Biochemist: The target is an anti-sigma factor antagonist from Bacillota, and the binder is a nanobody, numbered sequentially along its chain rather than by an antibody scheme.

Target sequence: MGFRKEIIEREGKPPIINLYGELDIYATQDFKNDSIELLKSSQDDLYLDFTNLDYIDSTGLGALISILKESQEIGKNIYLIEVNDRIRKLFKITQLEDMFKFIGEIDE

Starting nanobody: EVQLVESGGGLVQTGGSLRLSCTASGSISRFVFMGWYRQVPGTQYELVAGIVSDGTTAYEDSVKGRFTISRDNAKNTLYLQMNSLKPEDTGMYYCAGLGLFEDALSWGQGTQVTVSS

Structure prediction before any mutation:
């Protein structure tokens, strides 16, 4: 229950944010702000690791859209690692799937 | 249940402009995400433009720079300003919204846009 994140900065490699629990209205503002700050301060793309994230709601989806918009404005990519089927469904029903780069669970 | 009703479609020449409106039976502020979708004959629906409750917008590549999505919570209306229209923009345009804790879109009934050469 609840949400937690862990920022992993790596020398010479894109940073990773490990996500845990459930990303909902109570966590999304901090997640969005921290992700955008990291994206702006890093020299590289950003990886978001969903391996341990069980759920997002529409506010979580909104935060991801905001992060995507920022990445596009500064010429960087974001990658979503190991997104489970439950979370992937929200991307599918909104047809936002093609705007994001999924890796791990989906070899495309 | 919130009903969404589109208007502003019609026939327009290539290079012309249209402004689509989507009015909700309830407050559109309930939607965390709203979008305009279109169905080109013989194809699946595609997201044309989306807007998040924080004002962030996203656009399909083919419409970037030509279309502008906006929302006016006071008028309870979502807009799509469509400039420099092309024949390939022809299709049925739908307004849709996703509210807090929802896992399905609320859809409008659509408005036809036809761009003639």
């Amino acid at each position: 229950m609840g949400f937690r994140k862990e920022i992993i900065e790596r020398e010479g490699k894109p940073p990773i944010i490990n996500l845990y629990g459930e990303l909902d209205i109570y966590a999304t503002q901090d997640f969005k702000n921290d992700s955008i700050e990291l994206l702006k301060s890093s020299q590289d793309d950003l990886y978001l690791d969903f391996t341990n994230l069980d759920y997002i709601d529409s506010t979580g989806l909104g935060a991801l859209i905001s992060i995507l918009k920022e990445s596009q404005e500064i010429g960087k990519n974001i990658y979503l690692i190991e997104v489970n089927d439950r979370i992937r469904k929200l991307f599918k029903i909104t047809q936002l799937e093609d705007m994001f780069k999924f890796i791990g669970e989906i070899d495309e | 249940e919130v009903q969404l009703v589109e208007s502003g479609g019609g026939l327009v020449q290539t290079g012309g402009s249209l402004r689509l409106s989507c009015t909700a039976s309830g407050s559109i502020s309930r939607f965390v995400f709203m979008g305009w979708y279109r169905q080109v004959p013989g194809t699946q629906y595609e997201l044309v433009a989306g807007i998040v409750s924080d004002g962030t917008t996203a656009y399909e590549d083919s419409v970037k720079g030509r279309f502008t999505i906006s929302r006016d919570n006071a008028k309870n209306t979502l807009y799509l300003q469509m400039n420099s229209l092309k024949p390939e923009d022809t299709g049925m345009y739908y307004c849709a919204g996703l509210g807090l804790f929802e896992d399905a879109l609320s859809w409008g009934q659509g408005t036809q846009v036809t761009v003639s050469s």

Where is the site?

Structural biologist: It is a largely helical surface. The target's Ile65, Leu96 and Met99 form a hydrophobic patch, accompanied by the polar Ser58, Thr59, Ser66, Lys69 and Thr94. All three CDRs and part of the nanobody framework contact this face. The structures and outcomes all come from computation, and none is measured experimentally.

Biochemist: What does the replacement V32E do in CDR1?

Structural biologist: It ranks lower than the start, which remains the current lead. Glutamate rests against the target's Ser58 and Thr59 as valine does. Binder Tyr45 gains a backbone hydrogen bond to target Gln95, while binder Thr57 loses its bond to target Lys69. The likely cost is a charge placed at the interface without a positive partner.

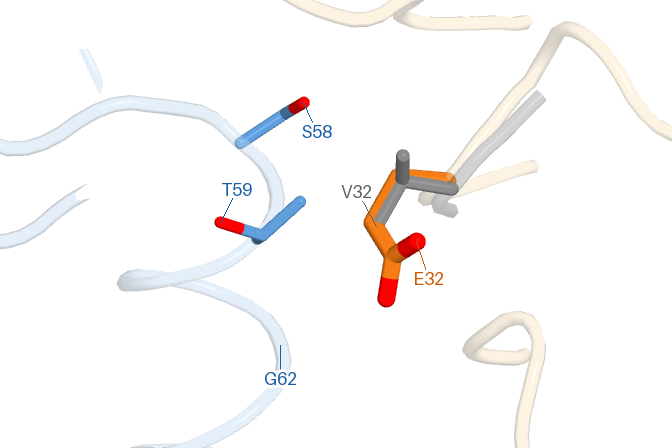
V32E is shown beside target Ser58, Thr59 and Gly62, with the old side chain gray, the new one orange and target residues blue. In every panel, a dashed line is a polar contact in that particular model; the description keeps to bonds found in a majority of the models.

Biochemist: And A58N, in CDR2?

Structural biologist: This is predicted to be severely damaging. The alanine only grazes the target's Ile65 and Met99, and with asparagine no reliable binding arrangement emerges. A polar amide may be poorly suited to those hydrophobic neighbors.

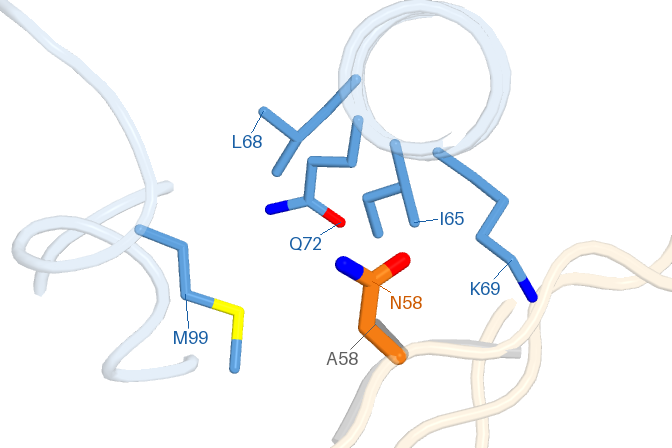
A58N is laid onto the earlier design's pose, near target Ile65, Leu68, Lys69 and Met99.

Biochemist: How does F33W fare?

Structural biologist: It ranks higher and becomes the current lead. Like phenylalanine, tryptophan at this CDR1 position lies against the target's Ile65 and Leu96, and binder Leu100 now also meets target Thr59. The larger ring plausibly covers the hydrophobic patch more fully.

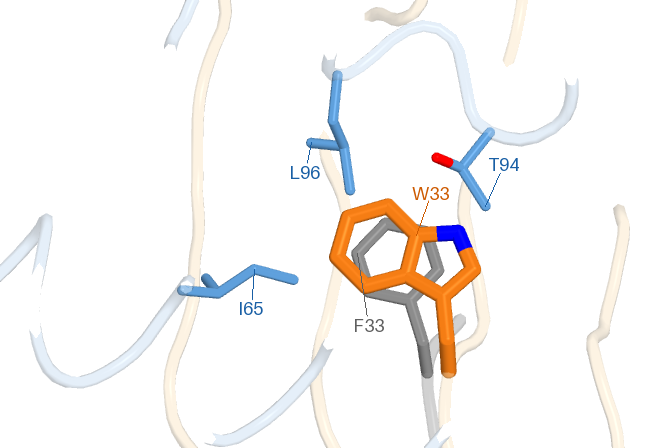
F33W is shown with target Ile65, Thr94 and Leu96.

Biochemist: With Trp33 in the binder, what about V32A/L105I?

Structural biologist: The pair ranks far lower. Ala32 still touches target Ser58 and Thr59, and Ile105 in CDR3 sits more closely against target Ile93 and Thr94 than leucine does. These contacts don't explain the drop, and neither replacement can be singled out.

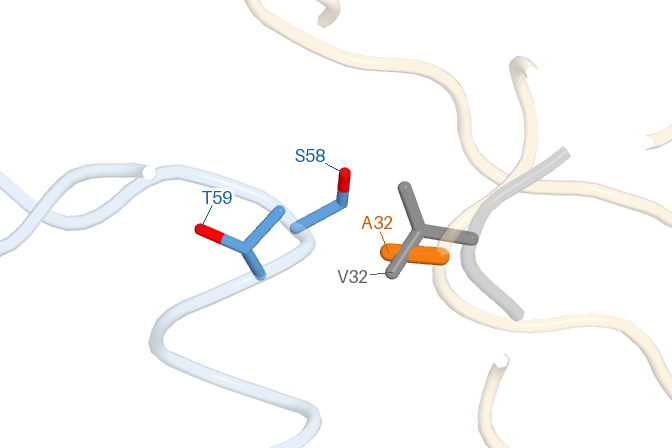
V32A is shown with target Ser58 and Thr59.

Biochemist: What happens when two CDR3 leucines are shortened, in L98V/L105V?

Structural biologist: That is computed to be strongly unfavorable. In the current lead, Leu98 rests on target Ser58, while Leu105 just brushes target Ile93 and Thr94. The variant cannot be placed with confidence, so it is only an inference that the valines leave gaps or alter the loop's shape.

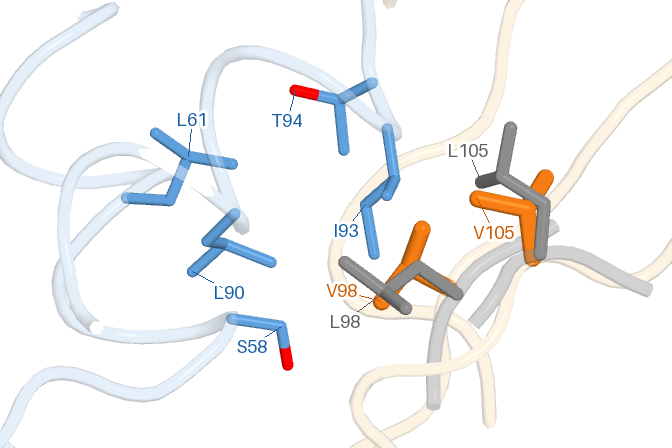
L98V/L105V is shown with target Ser58, Leu61, Leu90, Ile93 and Thr94.

Biochemist: How does V32E behave on the tryptophan-containing lead?

Structural biologist: It ranks lower here too. Glu32 keeps valine's contacts with target Ser58 and Thr59, but binder Leu100 loses touch with that threonine. The same result in two backgrounds suggests that this spot suits a carboxylate less well than valine.

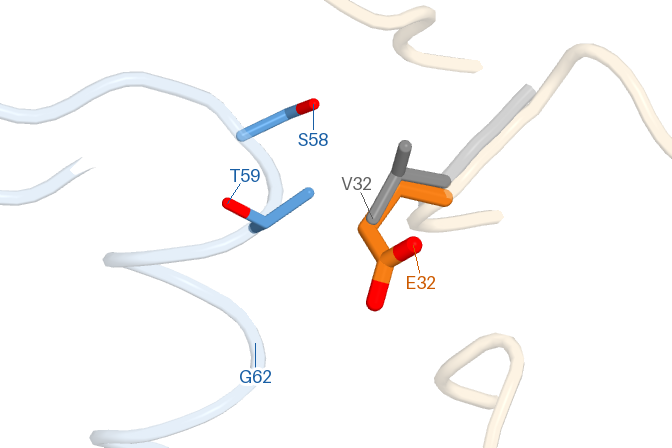
V32E is shown near target Ser58, Thr59 and Gly62.

Biochemist: What about V52S/L98Q?

Structural biologist: This variant ranks far lower. In the current lead, Val52 of CDR2 fits against target Gly62 and Ile65, and Leu98 against target Ser58. Both become polar, and the complex has no dependable pose. Lost nonpolar packing at either position or both is a reasonable guess.

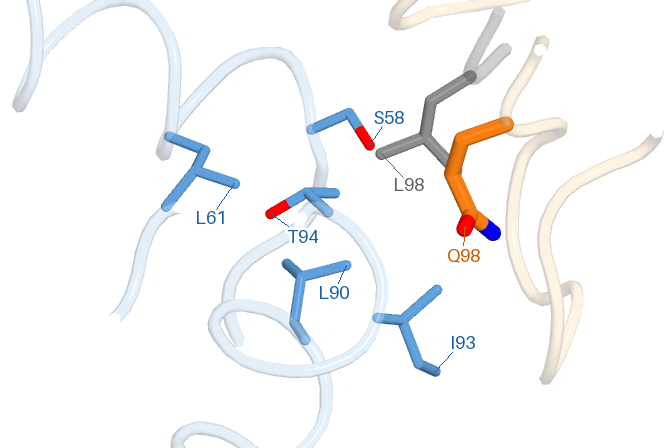
L98Q is shown among target Ser58, Leu61, Leu90, Ile93 and Thr94.

Biochemist: And V32T?

Structural biologist: It is predicted to be tolerated, ranking about level, so the current lead keeps valine. Threonine has a similar shape and trades packing against target Ser58 and Thr59 for a hydrogen bond to that serine. Binder Trp33 shifts from target Ile65 to Thr94, binder Ala58 meets Ile65, and the backbone of binder Thr57 bonds to target Lys69. Meanwhile binder Val52 leaves Ile65, and binder Asp54 loses its salt bridge to target Lys32. The gains and losses appear to cancel.

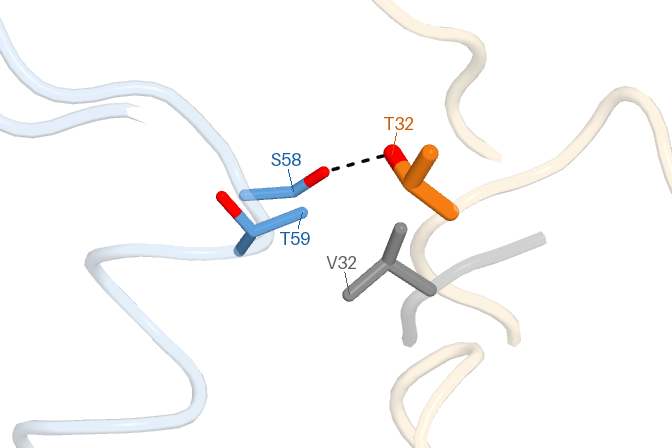
V32T is shown beside target Ser58 and Thr59.

Biochemist: What do the charge changes in A58D/E102R do?

Structural biologist: Together they are predicted to be very damaging. Ala58 in the current lead touches target Met99, and Glu102 in CDR3 only skims target Leu90. No trustworthy pose is found for the variant. Burying aspartate beside methionine could be costly, but the charge reversal may contribute as well.

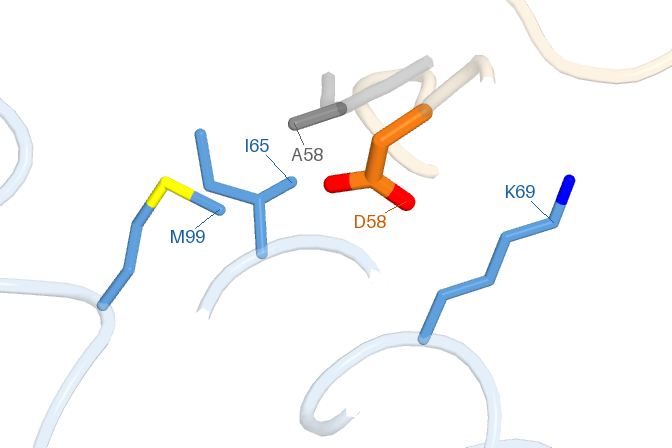
A58D is shown with target Ile65, Lys69 and Met99.

Biochemist: How about the neighboring replacement, Y59L?

Structural biologist: The ranking is essentially unchanged, and tyrosine stays. Either residue at this CDR2 position makes only glancing contact with target Met99, so the side chain probably contributes little to the interface.

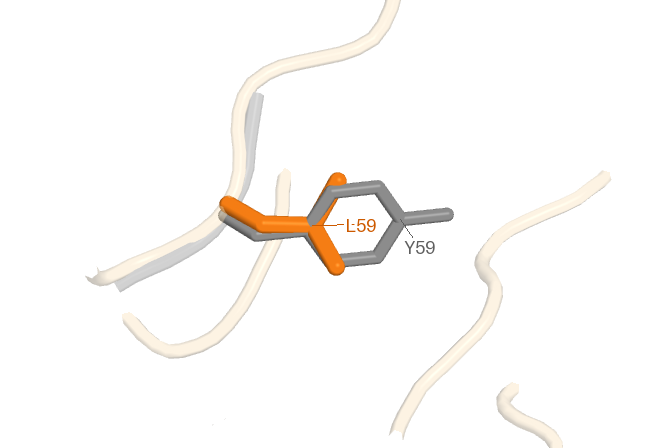
Y59L is shown, with no target residue close enough to be drawn.

Biochemist: What does G99R do in CDR3?

Structural biologist: It is computed to be roughly neutral and is not carried forward. This position hydrogen-bonds to target Ser58 through its backbone, which arginine can also supply. Binder Phe101 gains contact with target Ile25, while binder Leu100 gives up its backbone bond to target Ser58 and its contact with Thr59. The loop seems able to make room for the long side chain without net benefit.

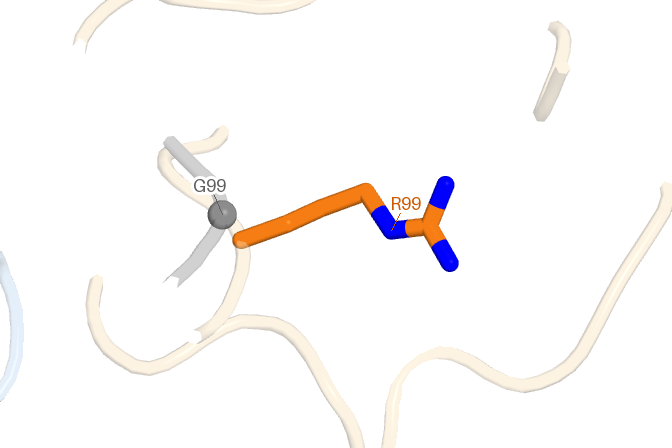
G99R is shown, with no target residue near enough to appear.

Biochemist: And V52T on its own?

Structural biologist: It ranks far below the current lead. Valine nestles against target Gly62 and Ile65, whereas the threonine variant has no convincing placement. Glycine leaves a shallow hollow on a helix that a methyl group can fill. Threonine keeps valine's shape but swaps a methyl for a hydroxyl, which may have to shed water there without finding a partner.

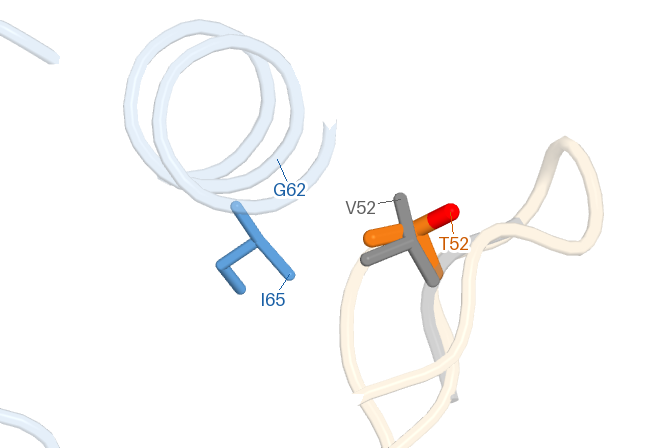
V52T is shown with target Gly62 and Ile65.

Biochemist: What is the result for V52D/L100A?

Structural biologist: It is computed to be highly unfavorable, and its pose is uncertain. Aspartate puts a charge where valine meets target Gly62 and Ile65, and alanine trims the CDR3 leucine that reaches target Ile25 and Thr59. The V52T result makes the aspartate a suspect, though this pair alone cannot establish that.

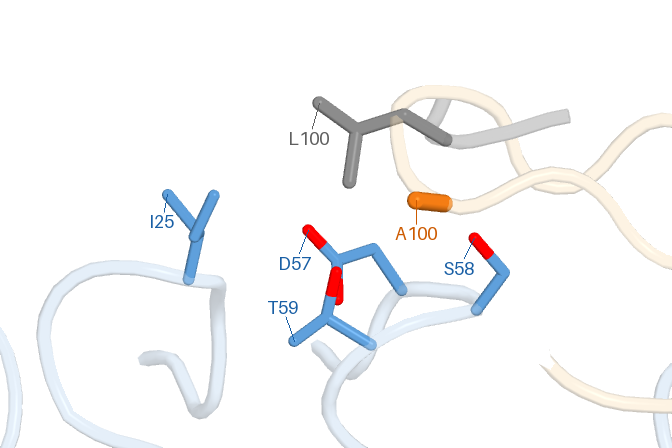
L100A is shown with target Ile25, Asp57, Ser58 and Thr59.

Biochemist: What about A58R/L98Y?

Structural biologist: This pair is predicted to be severely damaging. Binder Ala58, against target Met99, becomes long and charged, while binder Leu98, against target Ser58, becomes aromatic. Crowding or a buried charge could be responsible, but there is no reliable structure to tell from.

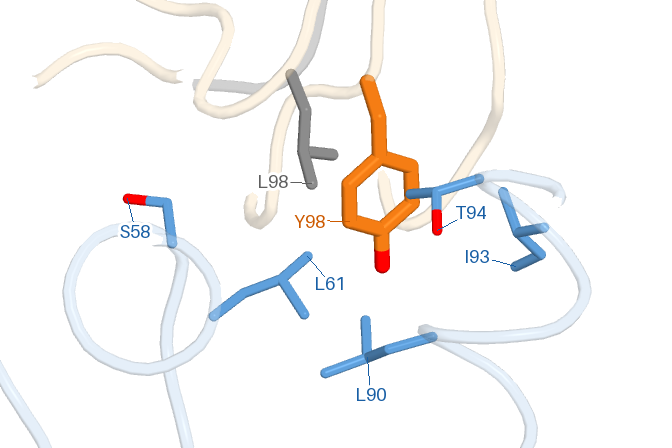
L98Y is shown among target Ser58, Leu61, Leu90, Ile93 and Thr94.

Biochemist: And W33F/L100A, which restores the original phenylalanine?

Structural biologist: It ranks much lower, with no well-defined complex. It shrinks both the ring lying on target Ile65 and Leu96 and the side chain reaching target Ile25 and Thr59. Together these may remove too much nonpolar surface.

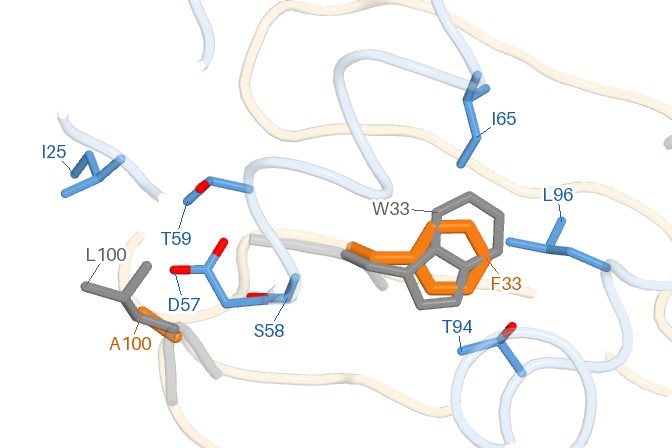
W33F/L100A is shown with target Ile25, Ser58, Thr59, Ile65 and Leu96.

Biochemist: What does L100A do alone?

Structural biologist: It is predicted to be tolerated, about equal to the current lead, which stays. Alanine loses the contacts with target Ile25 and Thr59 but retains the backbone hydrogen bond to target Ser58. The large drops in the earlier pairs therefore seem to require V52D or W33F, whether acting alone or together with the alanine.

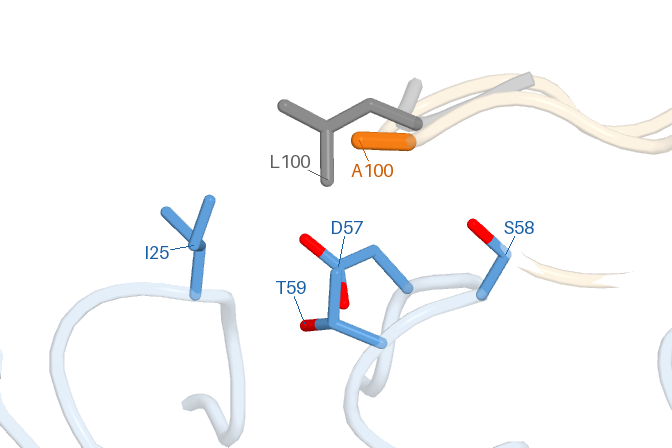
L100A is shown beside target Ile25, Asp57, Ser58 and Thr59.

Biochemist: And L100V?

Structural biologist: Valine is predicted to be advantageous, and this variant becomes the current lead. It no longer reaches target Ile25, but it keeps the contact with target Thr59 and the backbone bond to target Ser58, and adds a bond between its own backbone and that serine's. A beta-branched residue favors an extended main chain, which may help align the loop for this pairing.

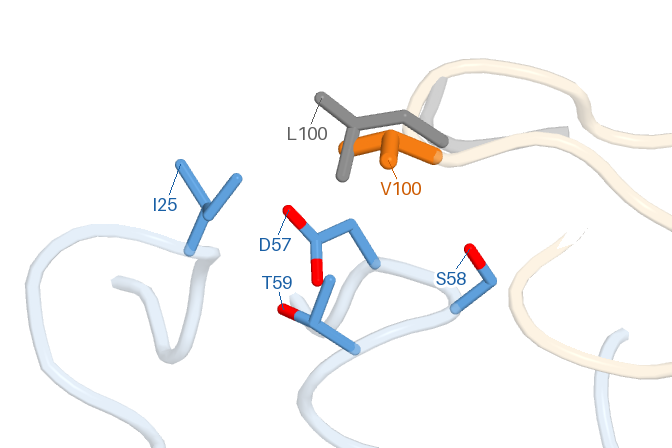
L100V is shown with target Ile25, Asp57, Ser58 and Thr59.

Biochemist: Starting from there, how does A58L/F101R do?

Structural biologist: It ranks higher, and both replacements join the current lead. Where alanine meets only target Met99, Leu58 also reaches target Ile65 and Leu68, and binder Thr57 gains a backbone bond to target Lys69. In CDR3, Phe101 grazes target Asp57, while Arg101 lies loosely by target Asp24, Tyr55, Asp57 and Ser58. Leucine plausibly fills out the hydrophobic patch and arginine may complement the acidic residues, but their contributions are not separated.

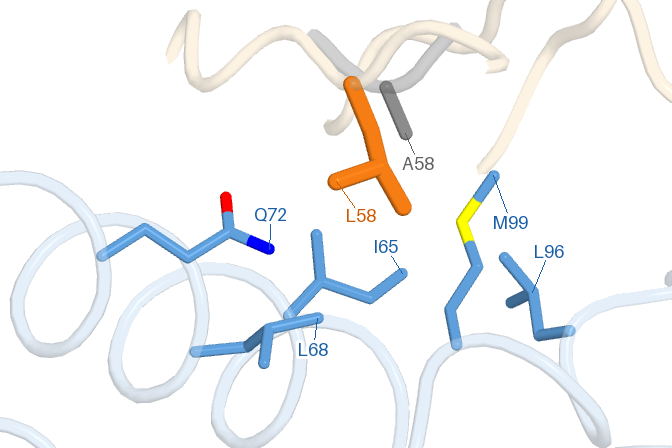
A58L is shown among target Ile65, Leu68, Gln72, Leu96 and Met99.

Biochemist: What happens with L98A?

Structural biologist: It is computed to be strongly unfavorable, so leucine stays. Alanine scarcely reaches target Ser58, and binder Val100 loses one of its backbone bonds to that serine. New contacts do not compensate: Val100 touches target Ile25, the backbone of binder Arg101 bonds to target Asp57, and binder Glu102 pairs backbones with target Ser58. Leucine may both fill space and brace CDR3.

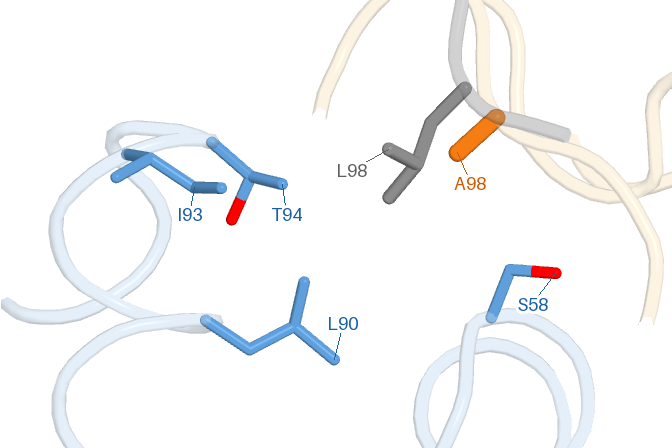
L98A is shown with target Ser58, Leu90, Ile93 and Thr94.

Biochemist: Which design is best overall?

Structural biologist: The one carrying F33W/A58L/L100V/F101R. It ranks far higher than the start, and its interface is predicted with confidence.

Final sequence: EVQLVESGGGLVQTGGSLRLSCTASGSISRFVWMGWYRQVPGTQYELVAGIVSDGTTLYEDSVKGRFTISRDNAKNTLYLQMNSLKPEDTGMYYCAGLGVREDALSWGQGTQVTVSS

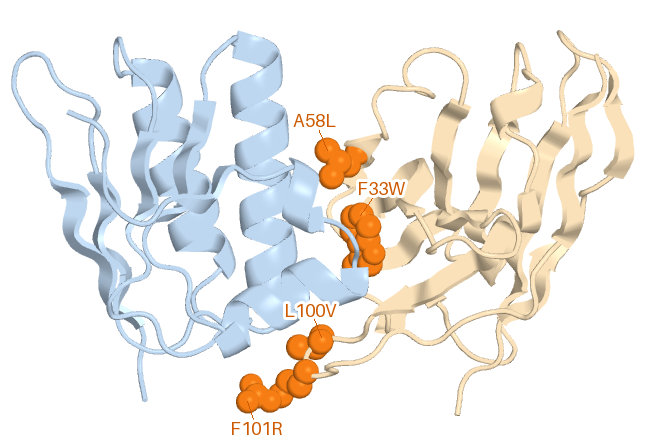
The whole final complex is shown with the target pale blue, the binder pale orange and the side chains that differ from the start as orange spheres.

Biochemist: So what does this target want from a binder?

Structural biologist: The predictions favor nonpolar cover over the target's Gly62, Ile65, Leu68, Leu96 and Met99. The binder provides it with a large aromatic at 33, valine at 52 and leucine at 58, the last assessed only alongside Arg101. Around target Ser58 and Thr59, they favor a binder with valine or threonine at 32, leucine at 98 and valine at 100, with the backbone at 99 and 100 supplying hydrogen bonds.

The binder's unvaried residues complete the modelled interface. Framework Tyr37 and Leu47 meet target Thr94 and Leu96, respectively, Asp54 forms a salt bridge with target Lys32, and Thr56 and Thr57 bond to target Ser66 and Lys69.

The predictions argue against glutamate at binder position 32, polar side chains at 52 or 58, and truncating Leu98. Binder positions 59 and 99 appear more permissive, though each is sampled with just one replacement.